Q: What is the target, and where does the binder sit?

A: It is the bleomycin resistance protein from Actinomycetes. The site spans several strands and nearby loops, which an 85-residue minibinder meets with two helices and a loop. All structures and outcomes here come from a structural model and, though likely, are unverified by experiment.

Q: These are the starting sequences.

Target: MPKPQLFPSVIYRDFDTGAAFLAELGFVEVLVVRDESDPTRVEHSQFRWRDNGGLMAGSVRPDSEHAKESRVGTGGVYLVVDTDAEVDRVHARALAAGGTSIREPEDMDYGGRGSTVRDPEGNEWSIGSYPGE

Binder: MDEKAEEIEFALELVLHSREIRDMSIEDQTRMLKRAARPLAENLDIEILELNDEGPIVFLTVKVDGKEYRFEIDLTELRVRLEER

Modelled complex:
């Protein structure tokens, strides 16, 4: 299997709540490195999406140009799932985990099914069964 | 190389090139790498045999299915090197 070559980065104020939401979407935790003095803060983390997707996430760091408060809620990507039914299931799990629906699951003119949810900190995640070109 | 050993190598490469390390002292970087290695091995159900540092190099030896893999993580060269045993 080829290793992931693209890792979007997401910044959370409350990492544990954000990570719980990511898990409900279907991300699998690979690594979480917590700050030594404040274990609620995460310095680095890696997640996988299915066979070939990756994601990094971390906590807000006020003095960091790369983890500033203004980056909170600006993330999110299109996530591919295998079936139309999975689109609906992931959407439902996201809502149960504290997300809000931006676009309800629906069939798409270009094929497959799609939906969009916003996580508790404002990142917008699209979930679709259309695998792209 | 065993698939789990490849996963550890890849994850450590990602840590080594991450933005989080860029502004740390060498001491803080070695501590962060060592702090990354333990939960990574735990999540993969891998045994750590050695986790040390000498200057800008962190040494990690793991055992996967009876075979030992020794990694050198060089903070100056920004490389993870494998020495198979």
């Amino acid at each position: 299997m080829p290793k992931p070559q693209l890792f979007p980065s997401v910044i959370y104020r409350d990492f544990d709540t954000g990570a719980a939401f990511l898990a409900e979407l279907g991300f699998v935790e690979v690594l979480v490195v917590r700050d030594e003095s404040d274990p609620t803060r995460v310095e680095h983390s890696q997640f996988r999406w299915r066979d070939n997707g990756g994601l990094m996430a971390g906590s807000v760091r006020p003095d960091s140009e790369h983890a500033k408060e203004s980056r909170v809620g600006t993330g999110g990507v299109y996530l591919v799932v295998d079936t139309d039914a999975e689109v609906d299931r992931v959407h439902a799990r996201a809502l149960a985990a504290g997300g809000t629906s931006i676009r309800e699951p629906e069939d798409m003119d270009y094929g497959g099914r799609g939906s969009t949810v916003r996580d508790p900190e404002g990142n917008e995640w699209s979930i679709g069964s259309y695998p792209g070109e | 190389m065993d698939e789990k050993a490849e996963e550890i190598e890849f994850a450590l490469e990602l840590v080594l090139h991450s933005r989080e390390i860029r502004d740390m002292s060498i001491e803080d970087q070695t501590r962060m790498l060592k702090r990354a290695a333990r939960p990574l091995a735990e999540n993969l159900d891998i045994e750590i045999l050695e986790l040390n540092d000498e200057g800008p190099i962190v040494f990690l030896t793991v055992k996967v299915d009876g075979k030992e893999y020794r990694f050198e993580i060089d903070l100056t060269e920004l490389r993870v090197r494998l020495e198979e045993r």

Each step alters the template, the best binder so far. What does E20K do, in the binder's loop?

A: Glu20 lies against target Glu43, His44 and Arg61, hydrogen-bonding to His44. The substitution is predicted to weaken binding and is dropped. Lysine only grazes Glu43 and Arg61, and its positive charge may be unwelcome beside the arginine.

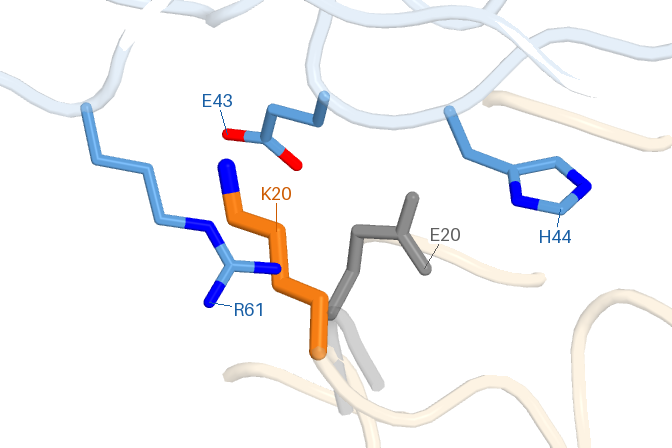
E20K near target Glu43, His44 and Arg61, with the old side chain gray, the new one orange and target residues blue. The close-ups each come from a single predicted structure, whose polar contacts are dashed; the text follows the consensus of the predictions, so the two can differ.

Q: What about M32F, in the second helix?

A: Met32 rests on target His44. Predicted affinity rises, making this the template. Phenylalanine also reaches target Val33 and Glu43, so its broad, rigid ring probably covers this patch better.

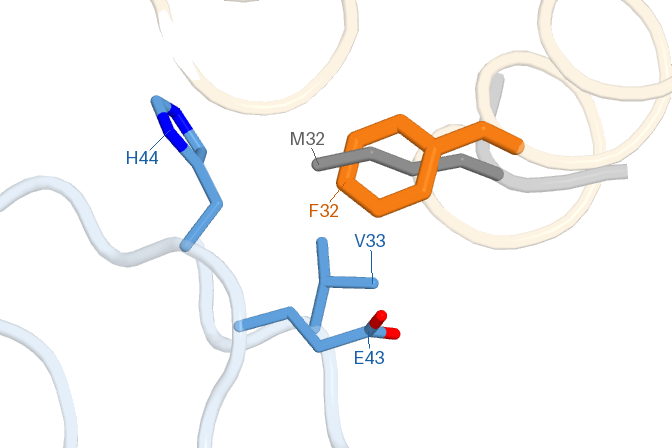
M32F with target Val33, Glu43 and His44.

Q: And L14A, V15A and P39S together?

A: In the first helix, Leu14 contacts target Phe7, Gln46 and Met56, while Val15 brushes Leu31, His44 and Gln46. In the second, Pro39 leans on target Leu31. The trio is predicted to be helpful and is carried forward. Ala14 keeps Phe7, Ala15 settles against His44, and Ser39 adds a hydrogen bond to the target's Val32 backbone. Smaller side chains may seat the first helix better, but no substitution can be credited alone.

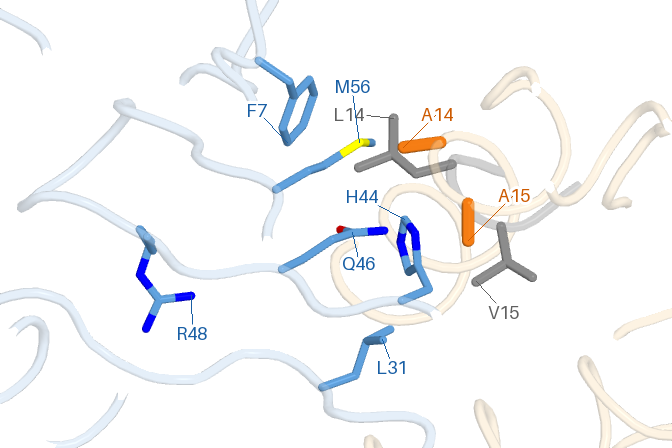
L14A and V15A with target Phe7, His44, Gln46 and Met56.

Q: How do A15Q and R19Y fare?

A: Ala15 touches target His44, and loop residue Arg19 hydrogen-bonds to target His66. Predicted affinity falls sharply, so the template stays. Gln15 makes only glancing contacts, and Tyr19 meets His66 without the bond. Glutamine may be too large here, though either change could be responsible.

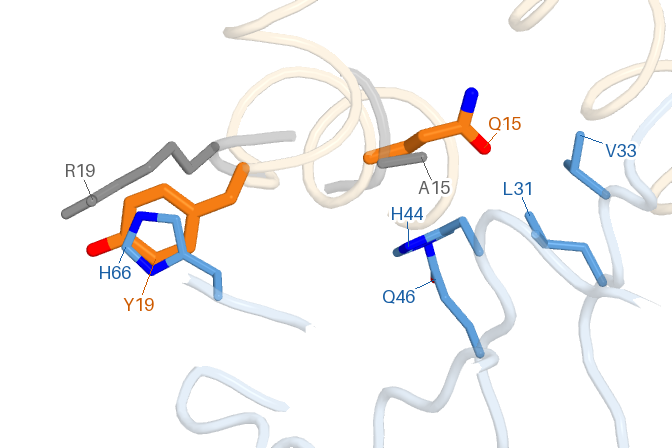
A15Q and R19Y with target His44, Gln46 and His66.

Q: What happens with A36V?

A: Ala36, in the second helix, skims target Leu31 and Val33. Valine is predicted to be very harmful and is rejected. It gains no firm contact, and binder Leu40 loses target Val30. A branched side chain, also less suited to a helix, may disturb a close fit.

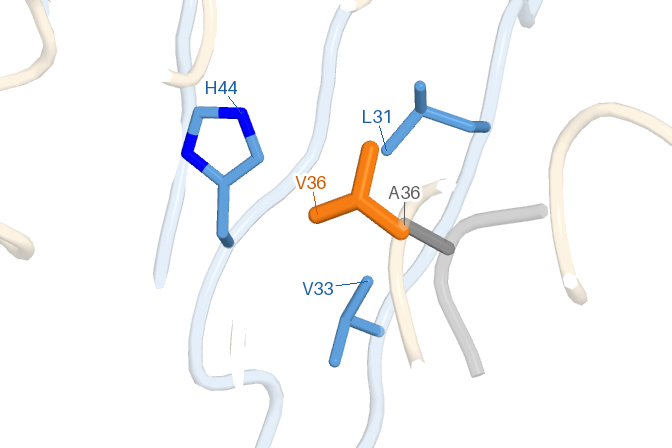
A36V with target Leu31, Val33 and His44.

Q: And E3K, S18D and E20K?

A: Glu3 hardly reaches target Met1, Ser18 sits on target Met56, and Glu20 now forms a salt bridge with target Arg61. Predicted affinity decreases greatly, and the set is discarded. Lys3 has no stable partner, Asp18 switches to a hydrogen bond with target His44, and Lys20 bonds to the target's Glu43 backbone but still adjoins Arg61. Lysine's earlier result suggests it shares the blame.

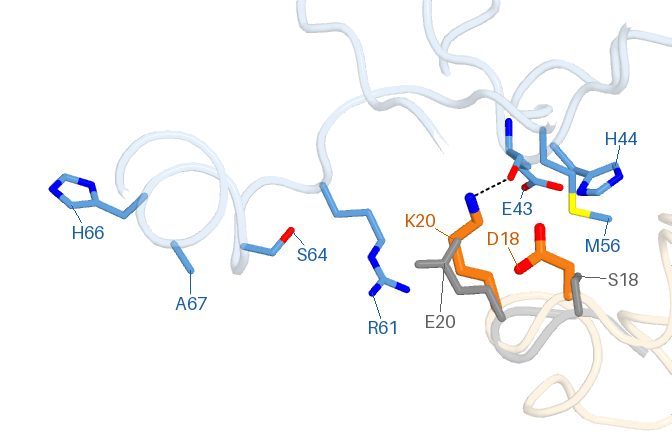
E20K and S18D with target Glu43, His44, Met56 and Arg61.

Q: What of E20Q, R31N and N43K?

A: Glu20 pairs with target Arg61. On the second helix, Arg31 pairs with target Glu36, and Asn43 hydrogen-bonds to target Glu29 and the Val30 backbone. Together they are predicted to weaken binding severely, and none is kept. Both salt bridges go, as does the one from binder Glu7 to target Arg48. Lys43 pairs with Glu29 but gives up the backbone bond, possibly a poor trade.

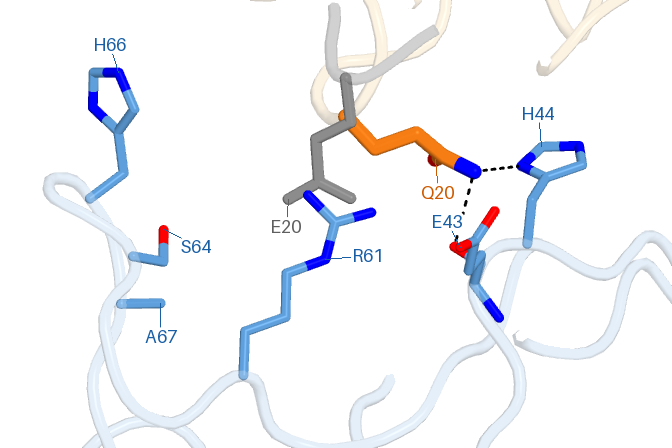
E20Q with target Glu43, Arg61 and His66.

Q: What does E20A do by itself?

A: It removes the glutamate paired with target Arg61. This is predicted to be harmless, though with no gain the template stands. Alanine scarcely touches Arg61, so that salt bridge seems dispensable. Lysine's cost probably comes from what it introduces.

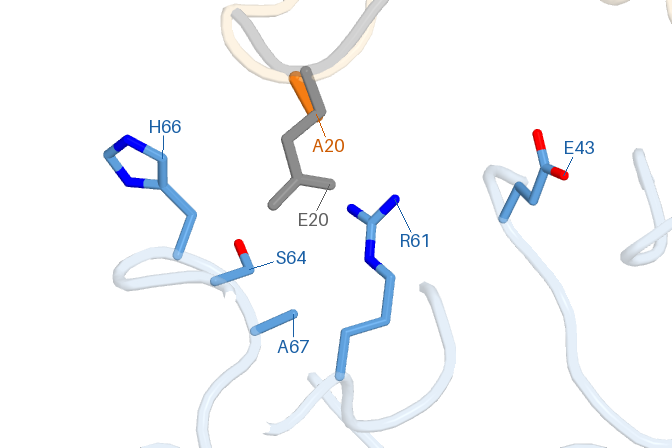
E20A with target Arg61, Ser64 and His66.

Q: And S39D?

A: Ser39 touches target Leu31 and bonds to the Val32 backbone. Predicted affinity holds steady, and serine stays. Aspartate keeps both contacts and packs against Val32, perhaps offsetting repulsion from nearby target Glu29.

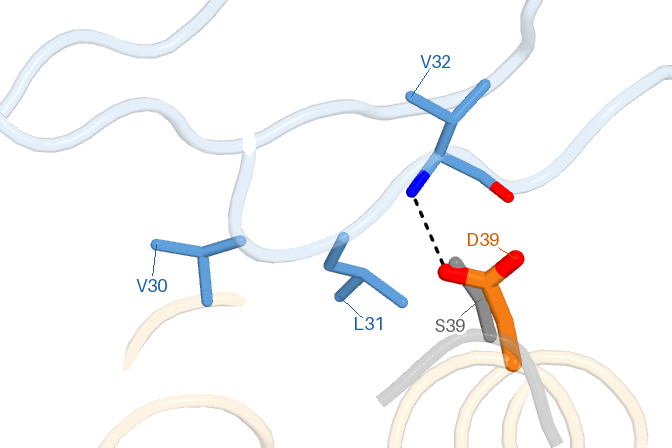
S39D with target Val30, Leu31 and Val32.

Q: How about A11R, A14M and S39A?

A: Ala11, in the first helix, bonds through its backbone to target Gln46. Ala14 touches target Phe7, and Ser39 holds target Leu31 and Val32. Predicted affinity is essentially unchanged, as is the template. Arg11 adds target Val30 and another bond to Gln46, Met14 reaches target Met56, and Ala39 loses serine's bond. Gains and losses may cancel.

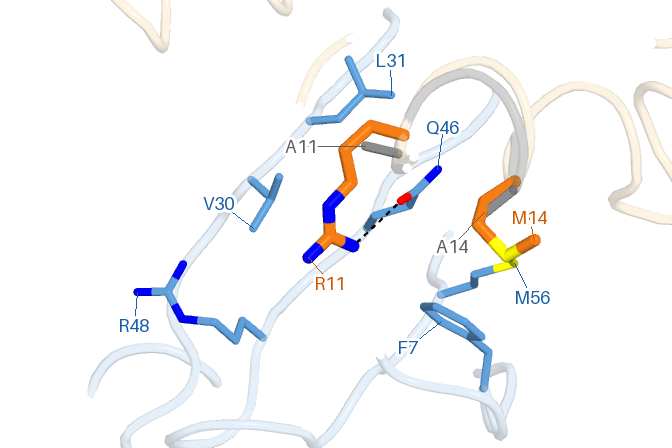
A11R and A14M with target Phe7, Val30, Gln46 and Met56.

Q: What comes of A15H with A36V?

A: Ala15 lies on target His44, and Ala36 lightly touches target Leu31 and Val33. The pair is predicted to be very harmful and is set aside. The model cannot place this binder reliably, leaving no contacts to interpret. Val36 is already costly alone, so histidine's share is unknown.

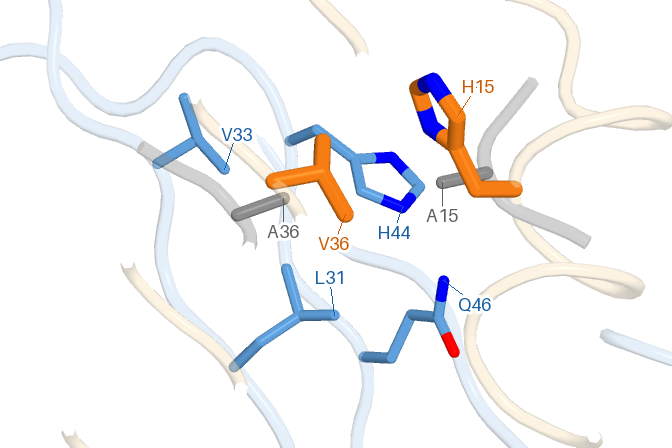
A15H and A36V with target Leu31, Val33, His44 and Gln46.

Q: And F10V with N43L?

A: Phe10, in the first helix, covers target Lys3, Pro4 and Phe7, while Asn43 bonds to target Glu29 and Val30. Predicted affinity decreases, so neither is adopted. Val10 retains only Lys3, and Leu43 touches Val30 with no hydrogen bonds. Lost ring packing, lost polar contacts or both could explain it.

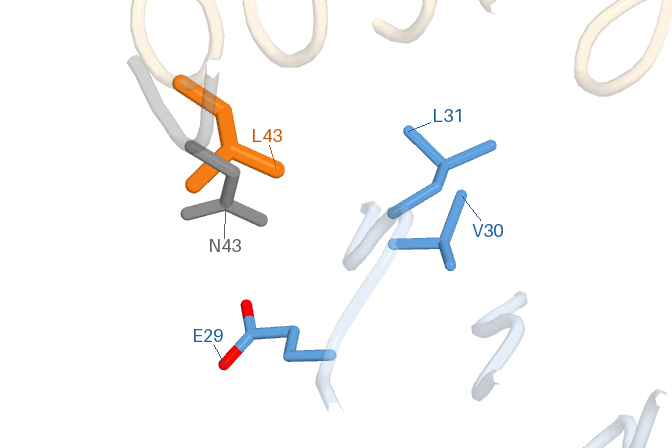
N43L with target Glu29, Val30 and Leu31.

Q: What about E20T and F32W?

A: Glu20 pairs with target Arg61, and Phe32 lies on target Val33 and His44. They are predicted to weaken binding greatly, and the template remains. Thr20 hydrogen-bonds to Arg61 and Trp32 keeps the same partners, so the contacts explain little. Since position 20 tolerates alanine, tryptophan's bulk is a plausible but unproven cause.

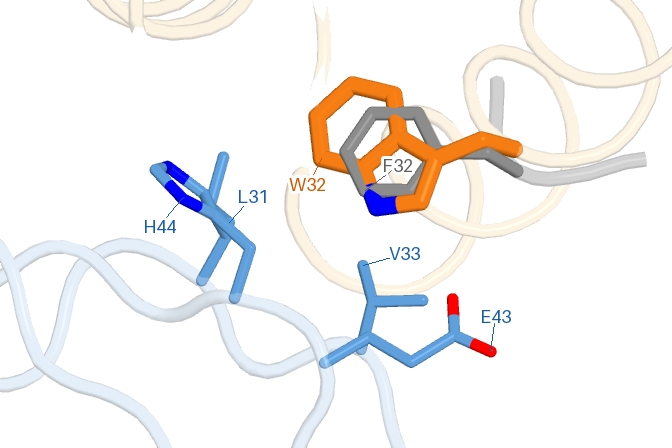
F32W with target Leu31, Val33, Glu43 and His44.

Q: And R31G with S39A?

A: Arg31 forms a salt bridge with target Glu36, and Ser39 bonds to the target's Val32 backbone. The pair is predicted to be harmless but no improvement, so it is not kept. Both interactions vanish, while binder Ala36 gains contact with target Leu31. Neither seems essential.

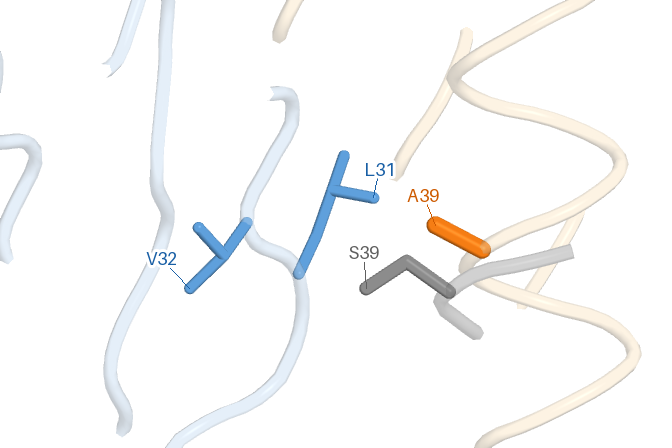
S39A with target Leu31 and Val32.

Q: What do A11N and R19I do?

A: Ala11 has its backbone bond to target Gln46, and Arg19 bonds to and rests on target His66. Predicted affinity increases, and this becomes the template. Asn11 adds contact with target Val30 and a second bond to Gln46, while Ile19 keeps the packing on His66. Binder Ala15 trades target His44 for a backbone bond to Gln46. The extra bonding may help, but Arg11 makes contacts like Asn11's without a net gain in its step, so credit is uncertain.

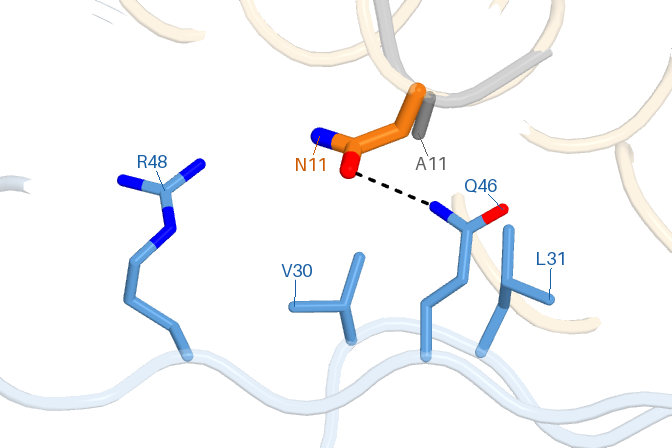
A11N with target Val30, Leu31, Gln46 and Arg48.

Q: And F10L, R31H and F32L?

A: Phe10 covers target Lys3, Pro4 and Phe7, Arg31 pairs with target Glu36, and Phe32 contacts target Val33 and His44. Predicted affinity falls, and the template is retained. Leu10 loses Phe7, His31 has no lasting partner, and Leu32 keeps its neighbors. Because Arg31 appears expendable, losing the aromatic rings is the likelier cause.

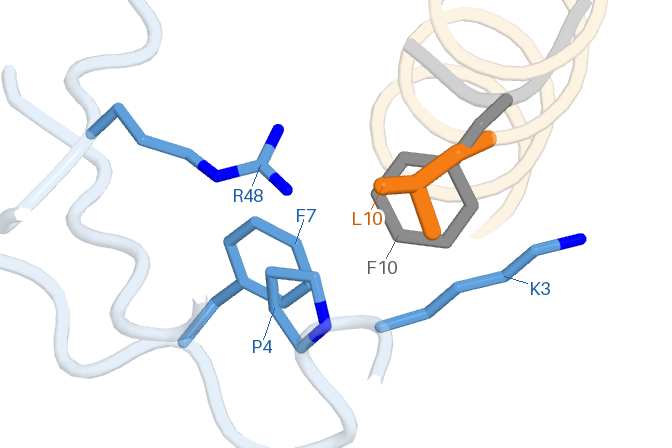
F10L with target Lys3, Pro4, Phe7 and Arg48.

Q: Which design is best overall?

A: The one carrying A11N, L14A, V15A, R19I, M32F and P39S. It has a confidently modelled interface and is predicted to bind far more strongly than the starting design.

Its sequence: MDEKAEEIEFNLEAALHSIEIRDMSIEDQTRFLKRAARSLAENLDIEILELNDEGPIVFLTVKVDGKEYRFEIDLTELRVRLEER

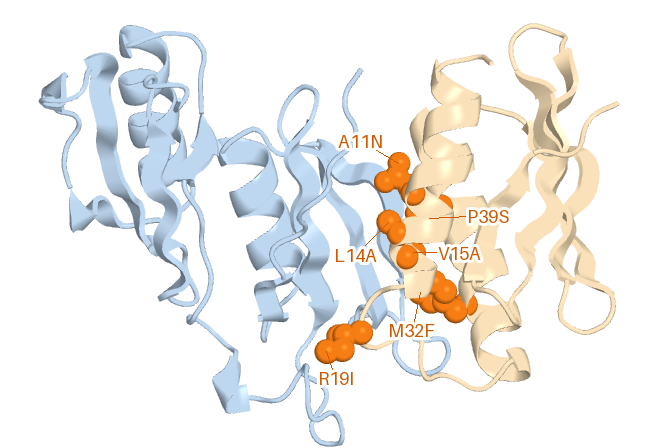
The final complex, with the target pale blue, the binder pale orange and side chains changed from the start as orange spheres.

Q: What does this target want from a binder?

A: The predictions favor phenylalanine at binder position 32, over target Val33 and His44, and probably at 10, over target Pro4 and Phe7. They favor alanine at 36 and probably at 15, where the fit seems tight.

Around these, the best design uses Asn11 to bond with target Gln46, Asn43 with target Glu29 and Val30, and Ile19 to pack on target His66, although none is tested alone. Binder Glu7, Arg35 and Leu40, never varied, add salt bridges and packing. Binder positions 14, 31 and 39 look permissive, and 20 accepts alanine.

The predictions argue against valine at 36 and lysine at 20 and, less certainly, against large residues at 15, tryptophan at 32, and replacing Phe10 or Asn43.